The target was a PAS domain-containing protein from Rhodospirillales, and the sequence used here may be only one domain of it. PAS domains are widespread sensory modules, often found in signalling proteins.

Target sequence: MSGFDADAFAAQIRHPVLRRMFAYWRDKAGARNMPTRADLDPIDFPYALGYVMLVEVERAPLRFRFRLYGSALVKYFADGDYTGKYADQLLPPDYAPFVVAAYTTAVEGGVPRHAQREMVIDRQILNYDVLTLPLAHVRNPDEIAMLLVVMIPAPSMPVL

The binder was a minibinder of 93 residues, a small protein with no antibody framework.

Starting binder sequence: SLVTDSGNPVELKKLSKSLSEDKNYATYEVILESNGKDISVMFPLKKGKLSRFVEYSGAKSVKVTQDGDDVIITITDLDGDKITLTLTEDELN

The site on the target combined a helical face with a neighboring strand. The helical part offered Asp94, Tyr95, Pro97, Phe98, Ala101, Ala102 and Thr105, a largely nonpolar surface with an acid at one end. The strand ran through Ala115, Gln116, Arg117, Glu118, Met119 and Val120, mixing charged and nonpolar side chains. The starting binder met the strand mainly with its own fourth strand: the backbones of binder Val54 and Tyr56 hydrogen-bonded to the backbones of target Glu118 and Gln116. Binder Phe53 and Met42 covered target Phe98, while binder Arg52 and Glu55 formed salt bridges with target Asp94 and Arg117. The structures and the binding outcomes described here were all computed; none was measured.

Each variant was built on the parent, meaning the best-ranked design up to that point. The first variant carried K13M, which seemed to leave predicted affinity intact, so the parent stayed as it was. Position 13 lay on the binder's first strand. Neither the original lysine nor the new methionine made a steady contact with the target. Swapping a charged side chain for a nonpolar one probably mattered little because this position sat outside the working interface.

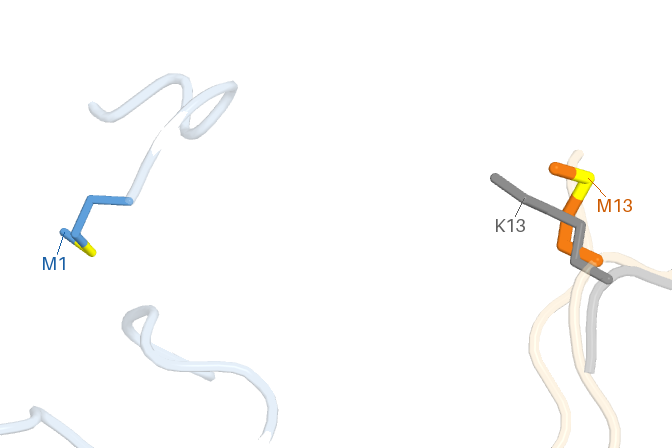
Close-up of K13M with target Met1, the old side chain in gray, the new one in orange and the target in blue. Dashes in these pictures mark polar contacts in a single prediction; some don't hold up in repeat predictions, and the text doesn't count them.

When F53A was applied, the hold on the target was predicted to persist about unchanged, and the parent was kept. Phe53 sat on the binder's fourth strand and packed against target Asp94, Tyr95, Phe98 and Met119. Alanine kept only the contact with Phe98. Around it, binder Arg52 lost its salt bridge with target Asp94 and Ser51 its hydrogen bond there, while binder Lys46 gained a salt bridge and Tyr25 a hydrogen bond to that same acid. Binder Val54 also stopped packing on target Glu118. The new polar contacts may have offset the lost aromatic surface.

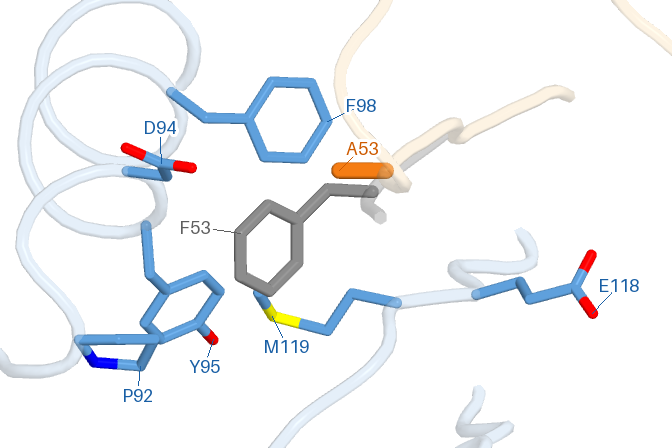
Close-up of F53A beside target Pro92, Asp94, Tyr95, Phe98, Glu118 and Met119.

The binder bearing V54L was predicted to stick to the target better than the parent, and it became the new parent. Position 54 was next along the same strand. Both valine and leucine packed on target Glu118, and the backbone hydrogen bond to that residue was unaffected by the exchange. Binder Ser20 lost its contact with target Pro97. The listed contacts at position 54 were the same before and after, so they did not account for the gain; leucine's larger nonpolar side chain may have covered the target a little more fully.

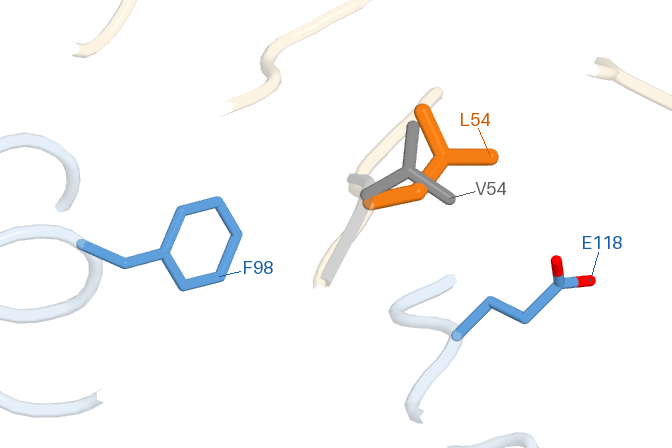
Close-up of V54L with target Phe98 and Glu118.

Affinity after M42L was predicted to stand level with that of the parent, so Met42 was retained. This residue lay on the binder's third strand, facing the target's helix, where it packed on Phe98, Ala102 and Thr105. Leucine held on to Phe98 and Ala102 and exchanged Thr105 for Ala101. Elsewhere, binder Glu29 lost a salt bridge with target Arg113. Methionine and leucine are both nonpolar and similar in size, which probably explains why the exchange was close to neutral.

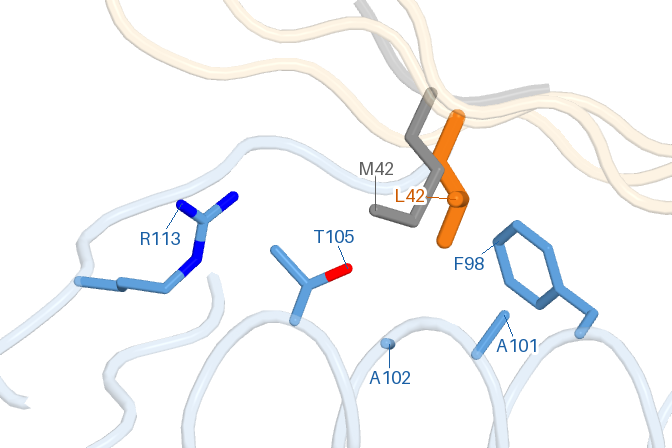
Close-up of M42L with target Phe98, Ala101, Ala102, Thr105 and Arg113.

Substitution set M42L, P44Q; predicted standing against the parent: outperformed it. Both changes were carried forward. Leu42 made the same contacts as when it was tried alone. At position 44, also on the third strand, proline had packed on target Phe98; glutamine instead placed a side-chain hydrogen bond on the backbone of target Asp94. Binder Lys14 gained a salt bridge with target Glu108, Ser20 returned to Pro97, and Thr27 reached Phe98. Against that, binder Tyr25 lost Pro97, Glu29 lost its salt bridge with Arg113, and Arg52 lost Pro92. Because M42L alone had been neutral on the same parent, the improvement probably depended on Gln44, acting either by itself or together with Leu42. Its polar side chain could form a hydrogen bond that proline's could not.

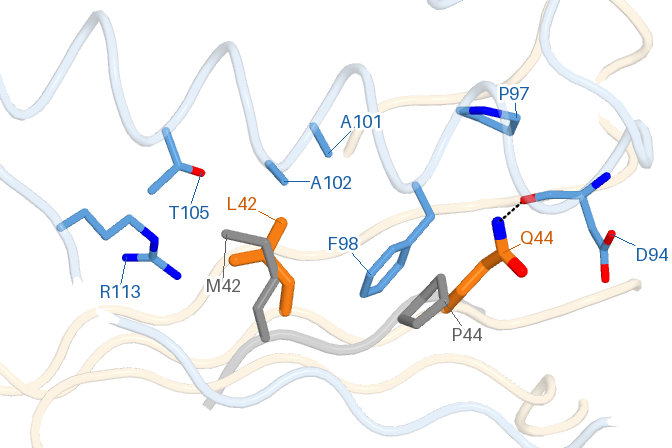
Close-up of M42L and P44Q with target Asp94, Pro97, Phe98, Ala101, Ala102, Thr105 and Arg113.

With K14N, the interface was predicted to be plausibly as stable as before, and Lys14 stayed in the parent. This first-strand lysine had its salt bridge with target Glu108. The shorter, uncharged asparagine made no steady contact at all, although binder Tyr25 regained target Pro97. That the ranking held suggests the salt bridge contributed little to predicted binding.

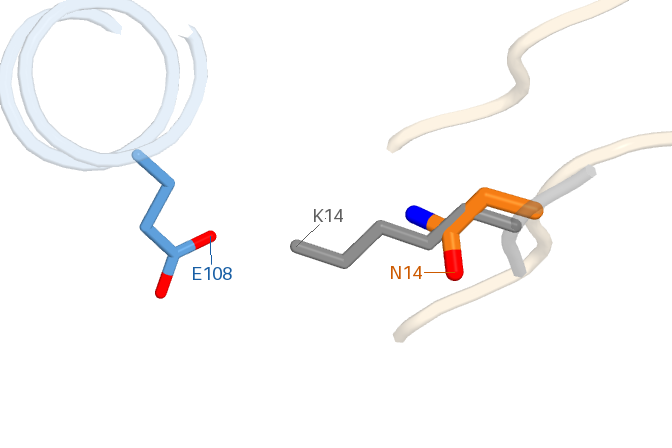
Close-up of K14N with target Glu108.

F53S seemed to diminish predicted affinity, and the parent kept its phenylalanine. Serine still touched target Phe98 and Met119 and added a side-chain hydrogen bond to the backbone of Val120, but contact with Asp94 and Tyr95 was lost. Binder Arg52 gained a salt bridge with target Glu118 and packing on Ile125, and Ser57 packed on Arg113, whereas Ser20 and Thr27 let go of Pro97 and Ala101. The loss of an aromatic surface is a tempting explanation, yet alanine had lost it too, on an earlier parent, without a predicted cost. The contacts alone did not settle why serine fared worse.

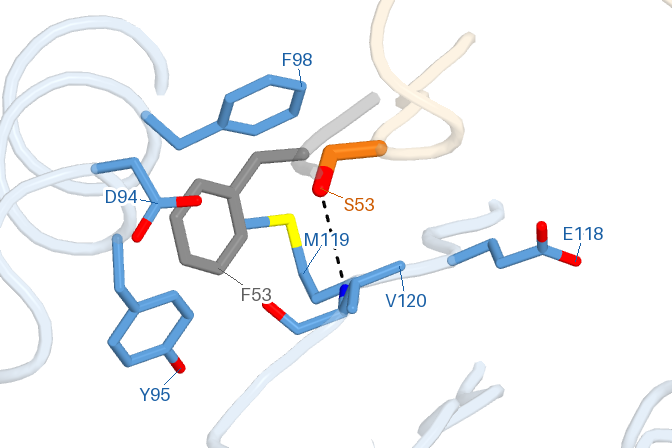
Close-up of F53S with target Asp94, Tyr95, Phe98, Glu118, Met119 and Val120.

When E29V was applied, contact with the target was predicted to strengthen, and the change entered the parent. Glu29, on the binder's second strand, had hydrogen-bonded to and packed on target Thr105, but it also sat near target Glu108, which carries the same negative charge. Valine gave up the hydrogen bond and made only light contact with Ala101 and Thr105. Binder Ser57 gained packing on Arg113, while Ser20 and Thr27 lost Pro97 and Ala101. Relief of the repulsion between two acids is the likeliest reason that fewer direct contacts came with a better prediction.

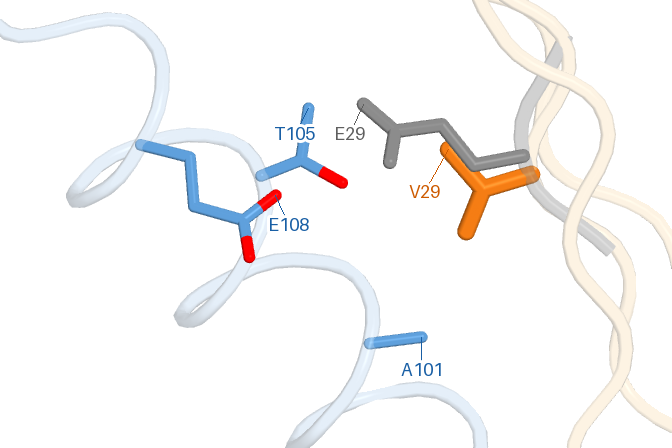
Close-up of E29V with target Ala101, Thr105 and Glu108.

The binder bearing E55K was predicted to stick to the target far worse than the parent, so Glu55 remained. In the parent this fourth-strand residue packed on target Phe98, Ala115 and Arg117 and formed salt bridges with both Arg113 and Arg117. With lysine, the modelling gave no binding arrangement that could be trusted, so no new contacts can be described. Reversing the charge in front of two arginines would be expected to turn attraction into repulsion, which fits the size of the drop.

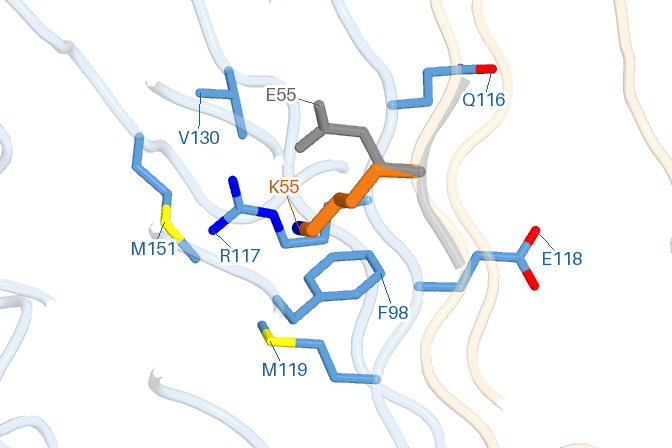
Close-up of E55K, laid onto the earlier design's pose, with target Phe98, Gln116, Arg117, Glu118, Met119, Val130 and Met151.

Affinity after Y56E was predicted to stand far below that of the parent, and the tyrosine was kept. Tyr56 had met target Gln116 in three ways: a hydrogen bond between backbones, another from its side chain, and packing. Glutamate preserved only the backbone bond. Binder Ser57 also lost its packing on Arg113, and a new contact between binder Thr27 and target Pro97 did not compensate. The probable reason is that glutamate lacks the broad aromatic ring that had lain against Gln116.

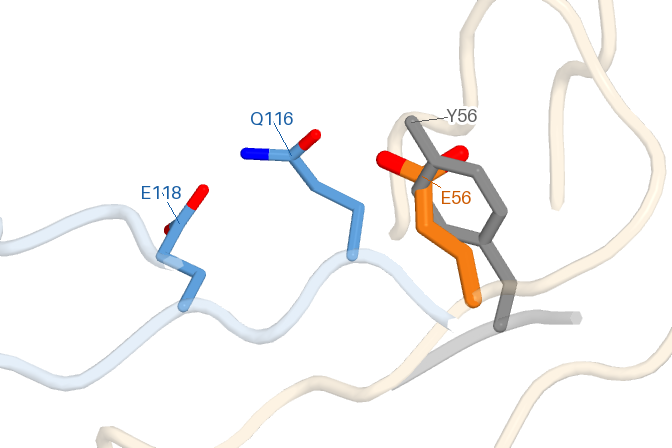
Close-up of Y56E with target Gln116 and Glu118.

Substitution set F53N; predicted standing against the parent: matched it. The parent therefore remained unchanged. Asparagine hydrogen-bonded to target Asp94 and to the backbone of Val120, and still packed on Phe98 and Met119, though Tyr95 was lost. Binder Arg52 left Asp94, gave up its backbone hydrogen bond with Val120, and turned to a salt bridge with Glu118 and packing on Ile125. Asparagine's polar group probably made up for some of the missing aromatic surface through its hydrogen bonds.

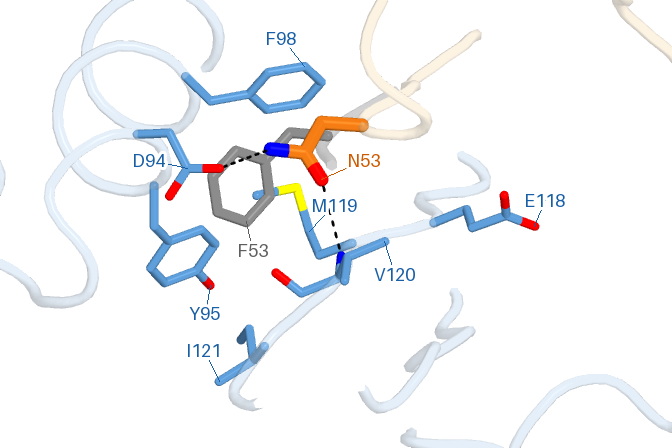
Close-up of F53N with target Asp94, Tyr95, Phe98, Glu118, Met119, Val120 and Ile121.

With Q44K and F53S together, the interface was predicted to be far less stable than before, and neither change was kept. Gln44 had packed on target Asp94 and hydrogen-bonded to its backbone, and Phe53 had covered Asp94, Tyr95, Phe98 and Met119. Neither replacement made a steady contact, the whole binder shifted on the target, and Arg52 lost its links to Asp94 and Val120. F53S alone had already been predicted to weaken binding, on an earlier parent, but the larger drop cannot be divided between the two changes. Losing two anchors at once may have left too little to hold the original placement.

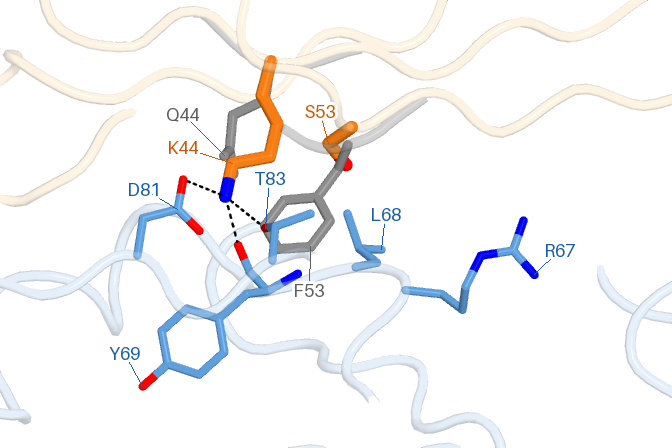
Close-up of Q44K and F53S, with the old binder laid onto the new pose, near target Arg67, Leu68, Tyr69, Asp81 and Thr83.

Y25R and F53L, tried together, seemed to diminish predicted affinity, and the parent stood. Tyr25, on the second strand, had packed on target Asp94; arginine packed there and on Pro93, and added a salt bridge with Asp94. Leu53 touched the same four target residues as phenylalanine had. Binder Lys46 also formed a salt bridge with Asp94, while Arg52 lost its own and its backbone hydrogen bond with Val120. Those Arg52 losses had also occurred with F53N, where the ranking held, so the contacts gave no clear reason for the decline, and neither change can be singled out.

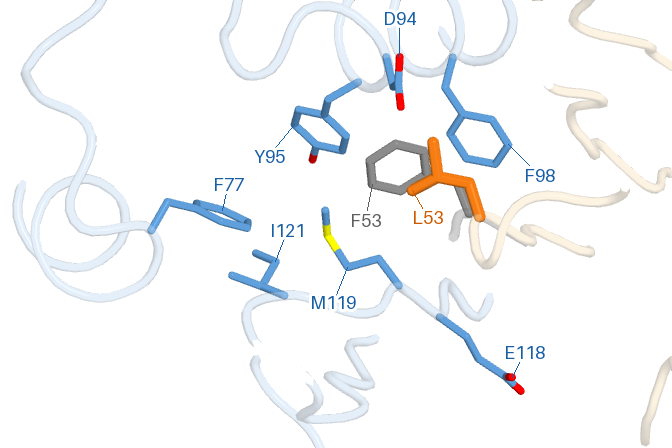
Close-up of F53L with target Phe77, Asp94, Tyr95, Phe98, Glu118, Met119 and Ile121.

When S57W and L78T were applied, contact with the target was predicted to weaken severely, so both original residues were retained. Ser57, at the end of the fourth strand's run of contacts, had packed on target Arg113 and Ala115 and hydrogen-bonded to the backbone of His114. Tryptophan kept the packing and lost the hydrogen bond. Leu78, in a loop, had packed on target Gln12; threonine made no steady contact. Binder Thr27 and Ser40 also lost their contacts with Phe98 and Arg113. Tryptophan's bulk may have disturbed the surrounding fit, but the pair does not show which change did the harm.

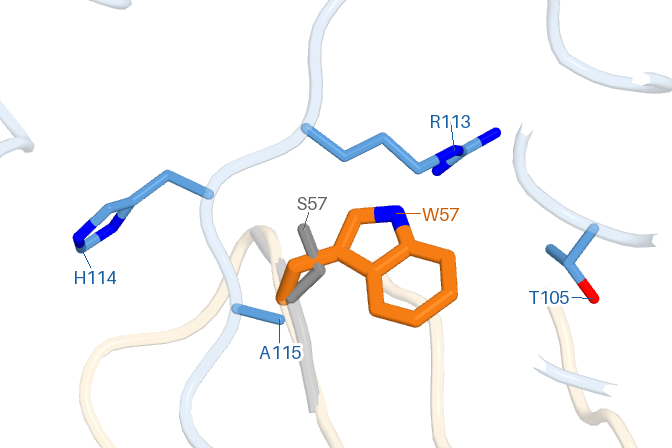
Close-up of S57W with target Thr105, Arg113, His114 and Ala115.

The binder bearing L54F and G58P was predicted to stick to the target as well as the parent did, which left the parent in place. Phe54 kept both the backbone hydrogen bond with target Glu118 and the packing on it. Pro58, in the loop after the strand, packed on target Gln12 and His114, which glycine had only grazed. Neighboring Ser57, however, lost all its contacts with Arg113, His114 and Ala115. These gains and losses may have roughly cancelled.

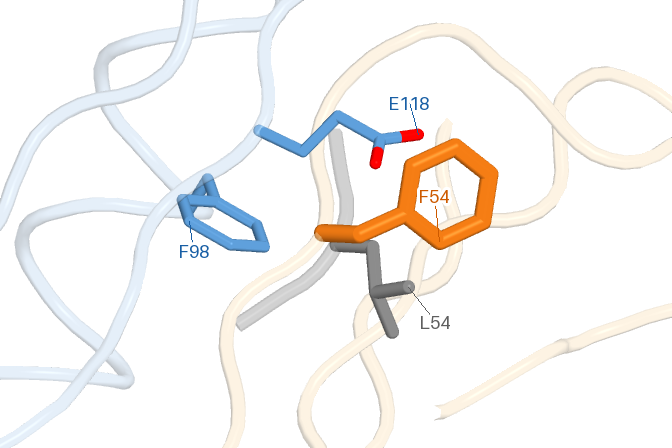
Close-up of L54F, from the variant that also carried G58P, with target Phe98 and Glu118.

Affinity after L54F alone was predicted to stand level with that of the parent, and Leu54 was kept. The backbone hydrogen bond with target Glu118 survived, but the side chain's packing on that residue did not. Phenylalanine is larger and still nonpolar, so this position probably accepted either side chain without further benefit from the added size.

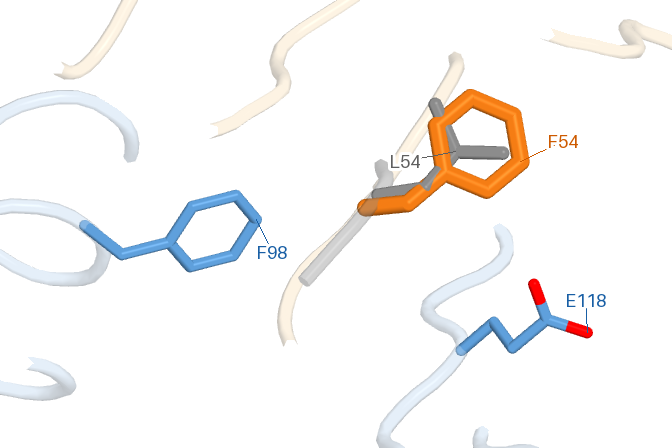
Close-up of L54F as a single change, with target Phe98 and Glu118.

Substitution set G58A; predicted standing against the parent: matched it. Glycine stayed. Alanine, like glycine, made only slight contact with target Gln12 and His114, while binder Ser57 lost its hydrogen bond to the backbone of His114. Adding one small methyl group probably changed too little to move the prediction.

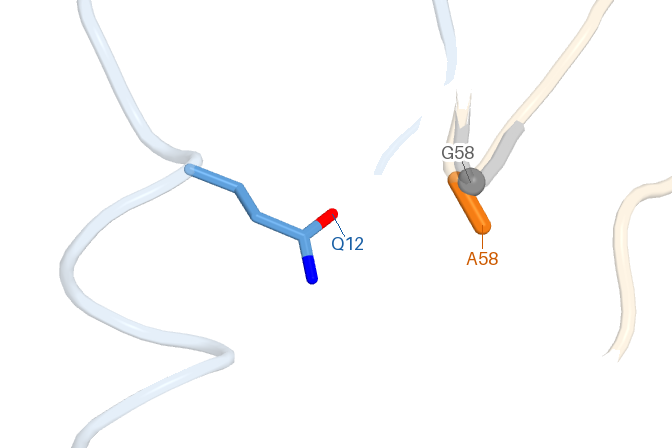
Close-up of G58A with target Gln12.

The best design overall was thus the parent that emerged from E29V, carrying V54L, M42L, P44Q and E29V together. It was predicted to bind far better than the starting binder, with a confidently modelled interface.

Final binder sequence: SLVTDSGNPVELKKLSKSLSEDKNYATYVVILESNGKDISVLFQLKKGKLSRFLEYSGAKSVKVTQDGDDVIITITDLDGDKITLTLTEDELN

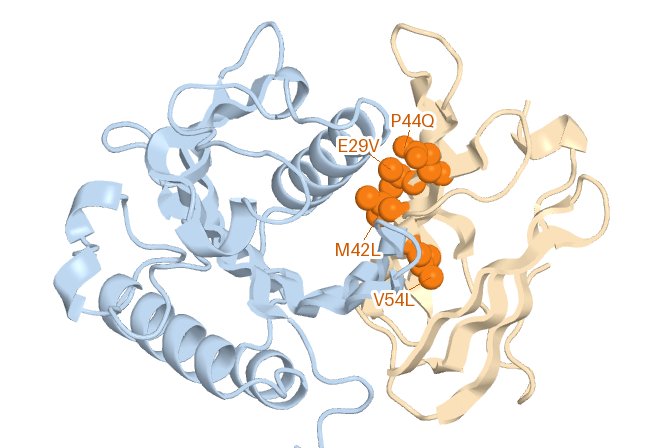
The whole final complex, with the target in pale blue, the binder in pale orange and the side chains changed from the start as orange spheres.

Taken together, the predictions favored a binder whose fourth strand ran along the target's strand and whose third strand covered the helix. Position 55 called for an acid facing target Arg113 and Arg117; a lysine there was predicted to be ruinous. Position 56 favored tyrosine against Gln116, and glutamate was a poor substitute. At position 54, leucine was favored over valine, with phenylalanine about equal to leucine. Near target Glu108, the predictions favored a small nonpolar residue at position 29 over another acid.

Position 42 accepted either methionine or leucine against the target's helix. Glutamine at 44 was favored beside Asp94, at least in company with Leu42. Position 53 was harder to read: phenylalanine was never surpassed, alanine and asparagine held level, and serine fell behind, so an aromatic residue was a sound choice but not a proven requirement. Arginine at 25 and tryptophan at 57 were tested only alongside other changes, and deserved caution rather than a firm ban. Positions 13, 14 and 58 tolerated the single changes tried, which made them less promising places to seek stronger predicted binding than the charged, aromatic and nonpolar contacts at the center.